# Editing a nanobody against a Burkholderiales NIPSNAP family protein

The starting design was a nanobody modelled with its CDR2 and CDR3 loops against helices and strands of the target, a NIPSNAP family protein from Burkholderiales. All structures and binding effects described here were computed, not measured.

Target sequence: MPHERNDKAAMKLVEVRTYRLKPDCAERFIAAVHMALPLVRASGMDVVAFGRSDHEHESFFLIRAFDSREQLVAQQDAFYGSDAWRQGPRAGLIDCLDTYANTLLWLTEAAVDALRANHQV

Starting nanobody: EVQLVESGGGLVQPGRSLTLSCAASGFDVSDYIMGWYRQAPGKQRELVAAIRLGYTKYADSVKGRFTISRDNAKNSIYLQMNSLRPEDTALYYCARGLEGWYIDDVDYWGQGTQVTVSS

This is the structural model for those sequences.
Amino acid sequence: MPHERNDKAAMKLVEVRTYRLKPDCAERFIAAVHMALPLVRASGMDVVAFGRSDHEHESFFLIRAFDSREQLVAQQDAFYGSDAWRQGPRAGLIDCLDTYANTLLWLTEAAVDALRANHQV
Amino acid sequence: EVQLVESGGGLVQPGRSLTLSCAASGFDVSDYIMGWYRQAPGKQRELVAAIRLGYTKYADSVKGRFTISRDNAKNSIYLQMNSLRPEDTALYYCARGLEGWYIDDVDYWGQGTQVTVSS
């Protein structure tokens, strides 16, 4: 029988990414994100949520879920190396960034579903 | 302030080994995509090896000969170069990447360390 990770069968590796934007970039950034998110989903990545963060500066968040670190690396490497990303929305998104940070944590599927329900993209 | 300082370059004979080091400051190497790139005279800078979350990627020309590693306690990355060939002669750069492993994904470069493989 193939083995499974029984203690993580209901758990997802969640990436919480935050973006801090350069001044006056929100409209261009959001347009680039609206182009990018369908491509991210088409590549197989689970986009849980995207929205504005509550900060004094322009800030946004993107939450994605994965089965493992291995899946995260494989899916992100494939997508960010793709022509669809590199020749599409990348420039509009990257040019608007001041900085970003990623936090990785394990959450239950129920917690992921709650995030999805509260921050529909 | 982000800094990347390479060391360990030099002149070596073909078939010998060399280890490059890159000391990082201003950020934790474990939080980023880190890589080694090289530029030979008259050529474009190219990816040699990269590391992300413990996973590694190598240029086809160096697979099986070069190994990238990371030491989080020393906030450093390394490139072990075995079976060196004259075509490995280049300026080698440590780099930090944003979203991926391509040259235009790099947001900070080191100064470079020269590796020369010659008889």

Residues are numbered sequentially along each chain, not by an antibody scheme. In CDR2, Leu53 and Tyr55 lay around target Val73. In CDR3, Leu98 rested on target Tyr100 and Trp101 hydrogen-bonded to target Asp77. Binder Glu99 formed a salt bridge with target Arg17, as did binder Asp104 and Asp105 with target Arg86 and Arg90. Each step edited the template, the best nanobody so far.

## Step 1: Leu53Tyr, Glu99Leu, Asp105Trp

These edits were predicted to be severely damaging. No reliable pose emerged, but replacing two acids with hydrophobic residues presumably cost salt bridges to target Arg17, Arg86 and Arg90.

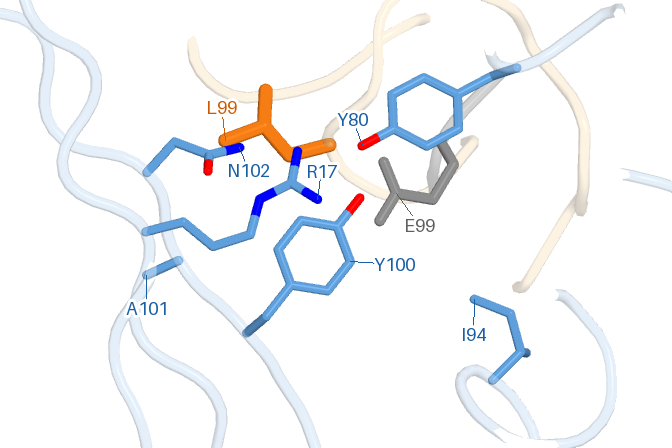
Glu99Leu overlaid on the earlier pose near target Arg17 and Tyr80, with the old side chain gray, the new orange and target residues blue. In every panel, a dashed line is a polar contact in that particular model; the text follows the consensus of the predictions, so the two can differ.

## Step 2: Tyr32Arg, Glu99Asp

This pair was predicted to improve binding and entered the template. In CDR1, Tyr32 had lacked a stable contact, whereas the long Arg32 lay against target Tyr100 and hydrogen-bonded to it. The shorter Asp99 kept the contacts with target Arg17 and Tyr80. Either edit could have contributed.

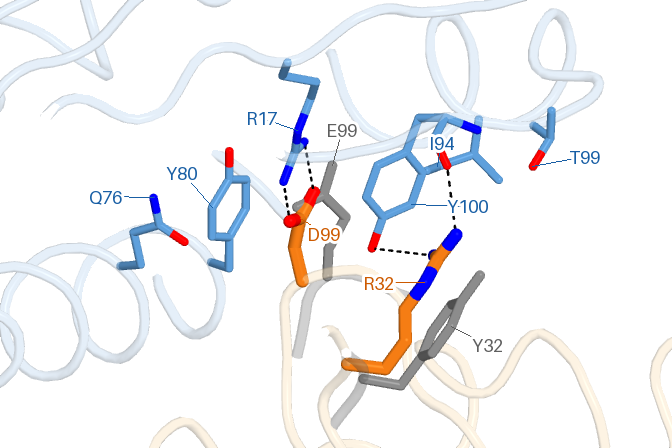
Glu99Asp and Tyr32Arg with target Arg17, Tyr80 and Tyr100.

## Step 3: Leu98Tyr, Asp99Gly

Together, these were predicted to impair binding greatly. Tyr98 still met target Ile94 and Tyr100 and added Leu97, but lost leucine's backbone hydrogen bond. Glycine surrendered the salt bridge to target Arg17, probably the greater cost.

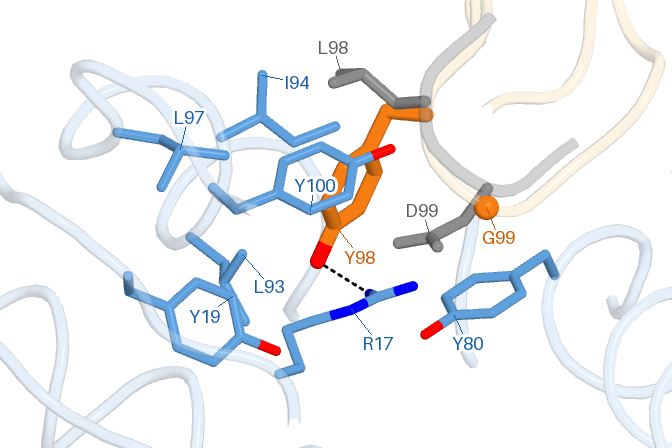
Leu98Tyr and Asp99Gly with target Arg17, Ile94 and Tyr100.

## Step 4: Tyr55Phe, Gly97Ser, Leu98Ile

The combination was predicted to be advantageous and was carried forward. Phe55 covered target Arg69, Glu70 and Val73 as tyrosine had, suggesting the hydroxyl was dispensable. Ile98 preserved the packing against target Ile94 and Tyr100, while the backbone hydrogen bond to that tyrosine passed from binder position 98 to Ser97.

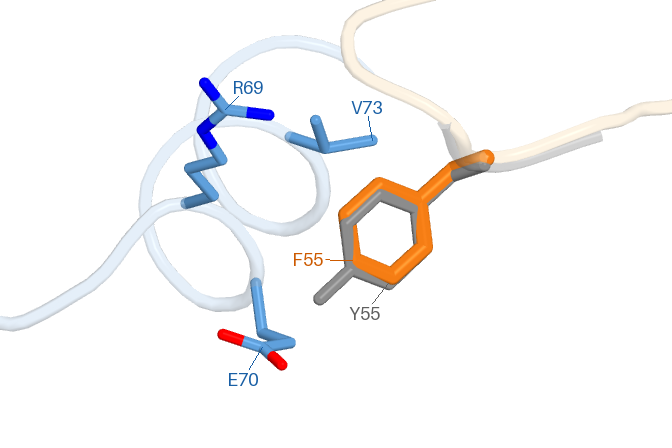
Tyr55Phe with target Arg69, Glu70 and Val73.

## Step 5: Phe55Tyr, Tyr102Glu, Asp105Gln

These changes were predicted to be harmful. Tyr55 packed as before, and Glu102 retained target Arg86 but not Gly81. Neutral Gln105 traded salt bridges with target Arg86 and Arg90 for packing and a hydrogen bond to the target Tyr80 backbone. Binder Asp99 switched from target Arg17 to Arg90, so disturbed charge pairing was a plausible cause.

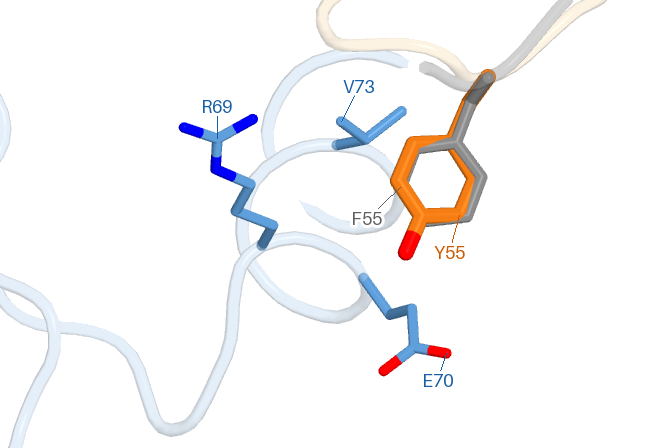
Phe55Tyr beside target Arg69, Glu70 and Val73.

## Step 6: Leu53Asp, Arg96Lys, Asp105Ser

Binding was predicted to be sharply impaired. Asp53 lost leucine's contacts with target Leu72, Val73 and Leu104, a nonpolar patch ill suited to a charge. Ser105 only grazed its former arginine partners, and Lys96 lost a marginal contact with target Tyr100.

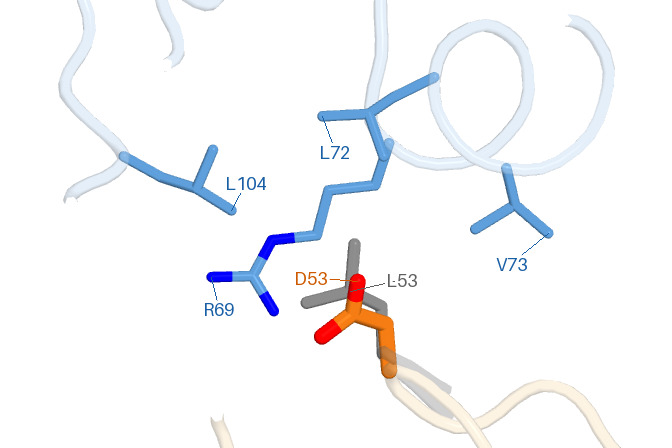
Leu53Asp with target Leu72, Val73 and Leu104.

## Step 7: Arg32Tyr, Ile98Leu, Gly100Ser

This set was predicted to be damaging. Tyr32 stayed against target Tyr100 but lacked arginine's hydrogen bonds. That loss may have outweighed Leu98's backbone hydrogen bond to the same residue and binder Ser100's new contact with target Tyr80. Leu98 also exchanged target Ile94 for Arg17.

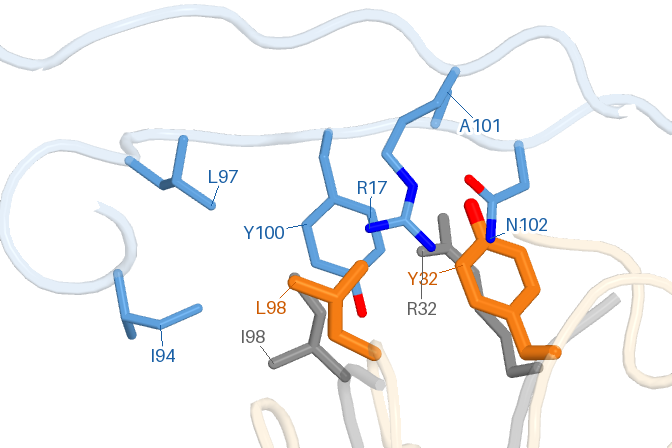
Ile98Leu and Arg32Tyr with target Arg17, Ile94 and Tyr100.

## Step 8: Trp101Arg, Tyr102Glu

The two edits were predicted to be very harmful. Charged side chains replaced rings that had rested on target Asp77, Gly81 and Arg86. The variant could not be placed reliably, leaving the cause unresolved.

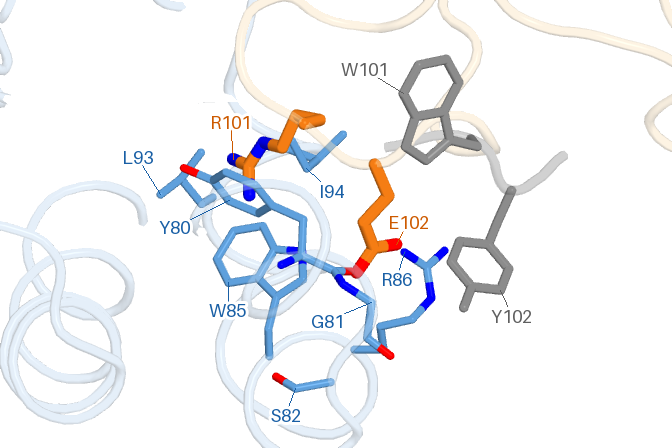
Tyr102Glu and Trp101Arg overlaid on the earlier pose near target Tyr80, Gly81 and Arg86.

## Step 9: Ile98Tyr, Trp101Lys

This pair was predicted to be tolerated, with no clear gain, and the template was unchanged. Tyr98 added target Leu97 to its contacts, and Lys101 formed a salt bridge with target Asp77. Lost hydrogen bonds from binder Arg32 and Ser97 to target Tyr100 may have offset these additions.

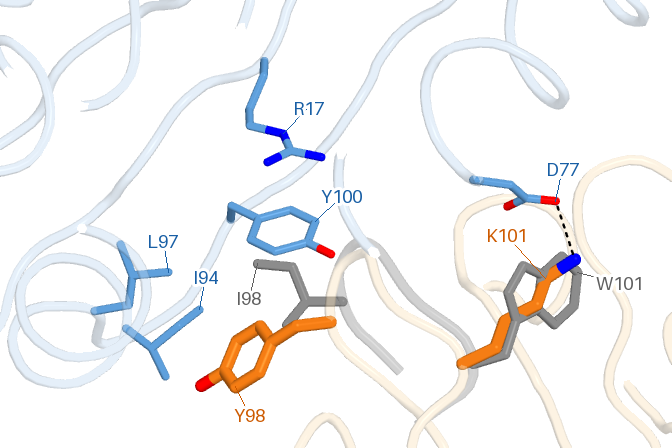
Ile98Tyr and Trp101Lys with target Asp77, Leu97 and Tyr100.

## Step 10: Trp101Tyr, Tyr102Glu, Ile103Ser

Predicted to be helpful together, all three joined the template. Tyr101 reproduced tryptophan's hydrogen bond and packing with target Asp77, Glu102 touched target Arg86 but not Gly81, and binder position 103 still had no lasting contact. Binder Arg52 came near the like-charged target Arg17. These contacts did not explain the gain.

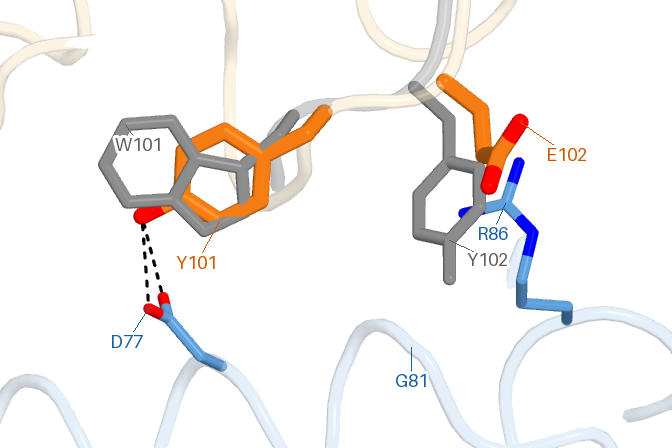
Trp101Tyr and Tyr102Glu with target Asp77, Gly81 and Arg86.

## Step 11: Leu53Phe, Asp99Thr, Asp104Ile

These edits were predicted to impair binding severely. Phe53 kept target Val73 and Leu104 but lost Arg69 and Leu72. Thr99 and Ile104 gave up salt bridges to target Arg17, Arg86 and Arg90, and a new one between binder Glu102 and target Arg86 apparently could not compensate.

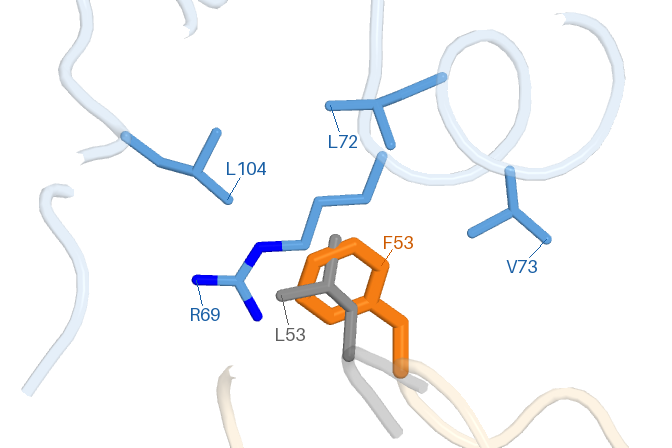
Leu53Phe with target Arg69, Leu72, Val73 and Leu104.

## Step 12: Phe55Arg, Tyr101Trp

The combination was predicted to be highly damaging. Of phenylalanine's partners, Arg55 retained only target Val73, perhaps because target Arg69 repelled it. Trp101 scarcely reached target Asp77, and binder Leu53 lost touch with target Leu72.

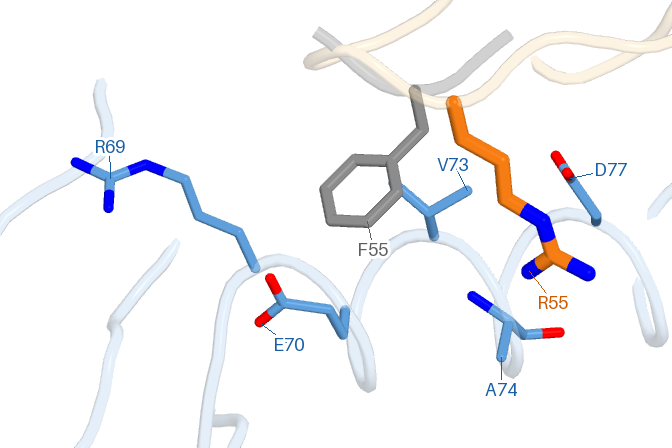
Phe55Arg with target Arg69, Glu70 and Val73.

## Step 13: Asp99Asn, Tyr101Trp

These two were predicted to be very harmful. Trp101 maintained the contacts with target Asp77, while Asn99 reduced the salt bridge with target Arg17 to a hydrogen bond. Because asparagine resembles aspartate in shape, the missing charge was the likelier cause, although it was not tested alone.

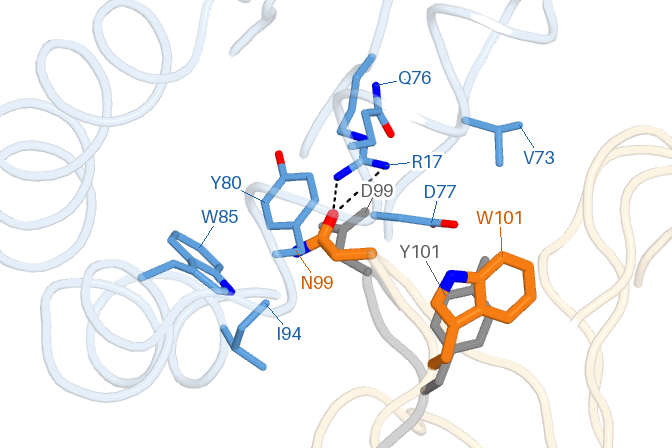
Asp99Asn and Tyr101Trp with target Arg17, Asp77 and Tyr80.

## Step 14: Phe55Ala, Glu102Trp

Binding was predicted to be greatly impaired. The nanobody adopted a different pose, with Ala55 making no stable contact and Trp102 lying on target Leu13, Arg69, Leu72 and Leu104 instead of Arg86. Removing one ring and adding another elsewhere may have driven the shift.

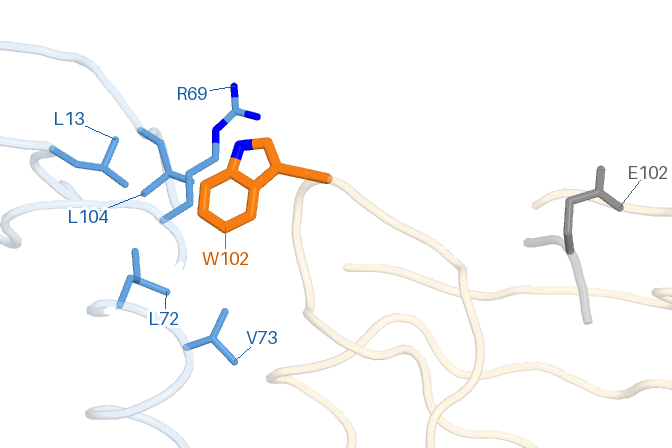
Glu102Trp near target Leu13, Leu72 and Leu104, with the old binder overlaid on the new pose.

## Step 15: Leu53Asn, Phe55Arg, Tyr101Trp

This set was predicted to be severely damaging. There was no dependable pose to inspect, but making both hydrophobic CDR2 contacts polar plausibly undermined the packing around target Val73.

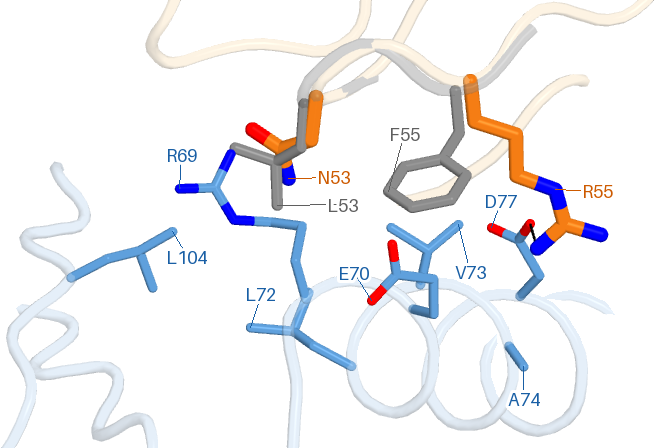
Leu53Asn and Phe55Arg with target Arg69, Leu72 and Val73.

## Step 16: Leu53Asn, Ser97Tyr

The pair was predicted to impair binding sharply. Asn53 lost leucine's hydrophobic patch, and Tyr97 lost serine's faint contact with target Tyr100. Binder Ile98 also left that tyrosine, and binder Asp104 lost its salt bridge to target Arg90, suggesting wider disruption.

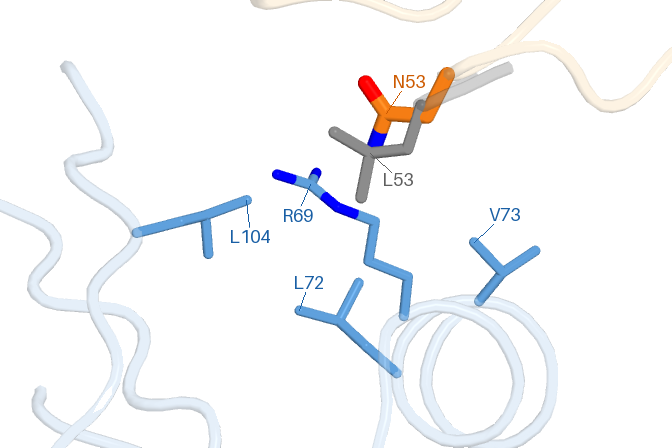
Leu53Asn with target Arg69, Leu72, Val73 and Leu104.

## The final design and what the predictions favored

The template from step 10 was the best overall and was predicted to bind far better than the start. It carried Tyr32Arg, Tyr55Phe, Gly97Ser, Leu98Ile, Glu99Asp, Trp101Tyr, Tyr102Glu and Ile103Ser.

Final nanobody: EVQLVESGGGLVQPGRSLTLSCAASGFDVSDRIMGWYRQAPGKQRELVAAIRLGFTKYADSVKGRFTISRDNAKNSIYLQMNSLRPEDTALYYCARSIDGYESDDVDYWGQGTQVTVSS

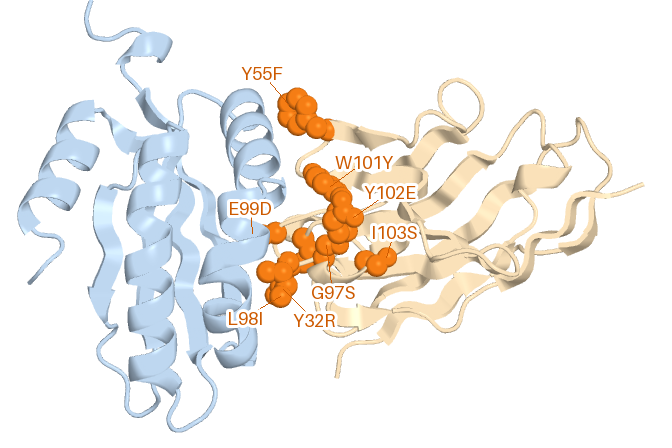
The final complex, with the target pale blue, the binder pale orange and side chains differing from the start as orange spheres.

Because edits always came in groups, preferences at single positions remained inferences. The predictions favored acids facing the target's arginines: binder Asp99 at target Arg17, and binder Asp104 and Asp105 at target Arg86 and Arg90. They also favored hydrophobic Leu53 and Phe55 in CDR2, packed around target Val73. Target Tyr100 was best served by binder Arg32, which offered hydrogen bonding, alongside nonpolar Ile98. Target Asp77 suited a hydrogen-bond donor at binder position 101, tyrosine in the best design, although the variant with arginine there fared badly.

The predictions disfavored neutralizing any of those three acids, placing charged or small polar side chains at binder position 53, and removing the ring at binder position 55. Every variant containing such an edit fell below its template.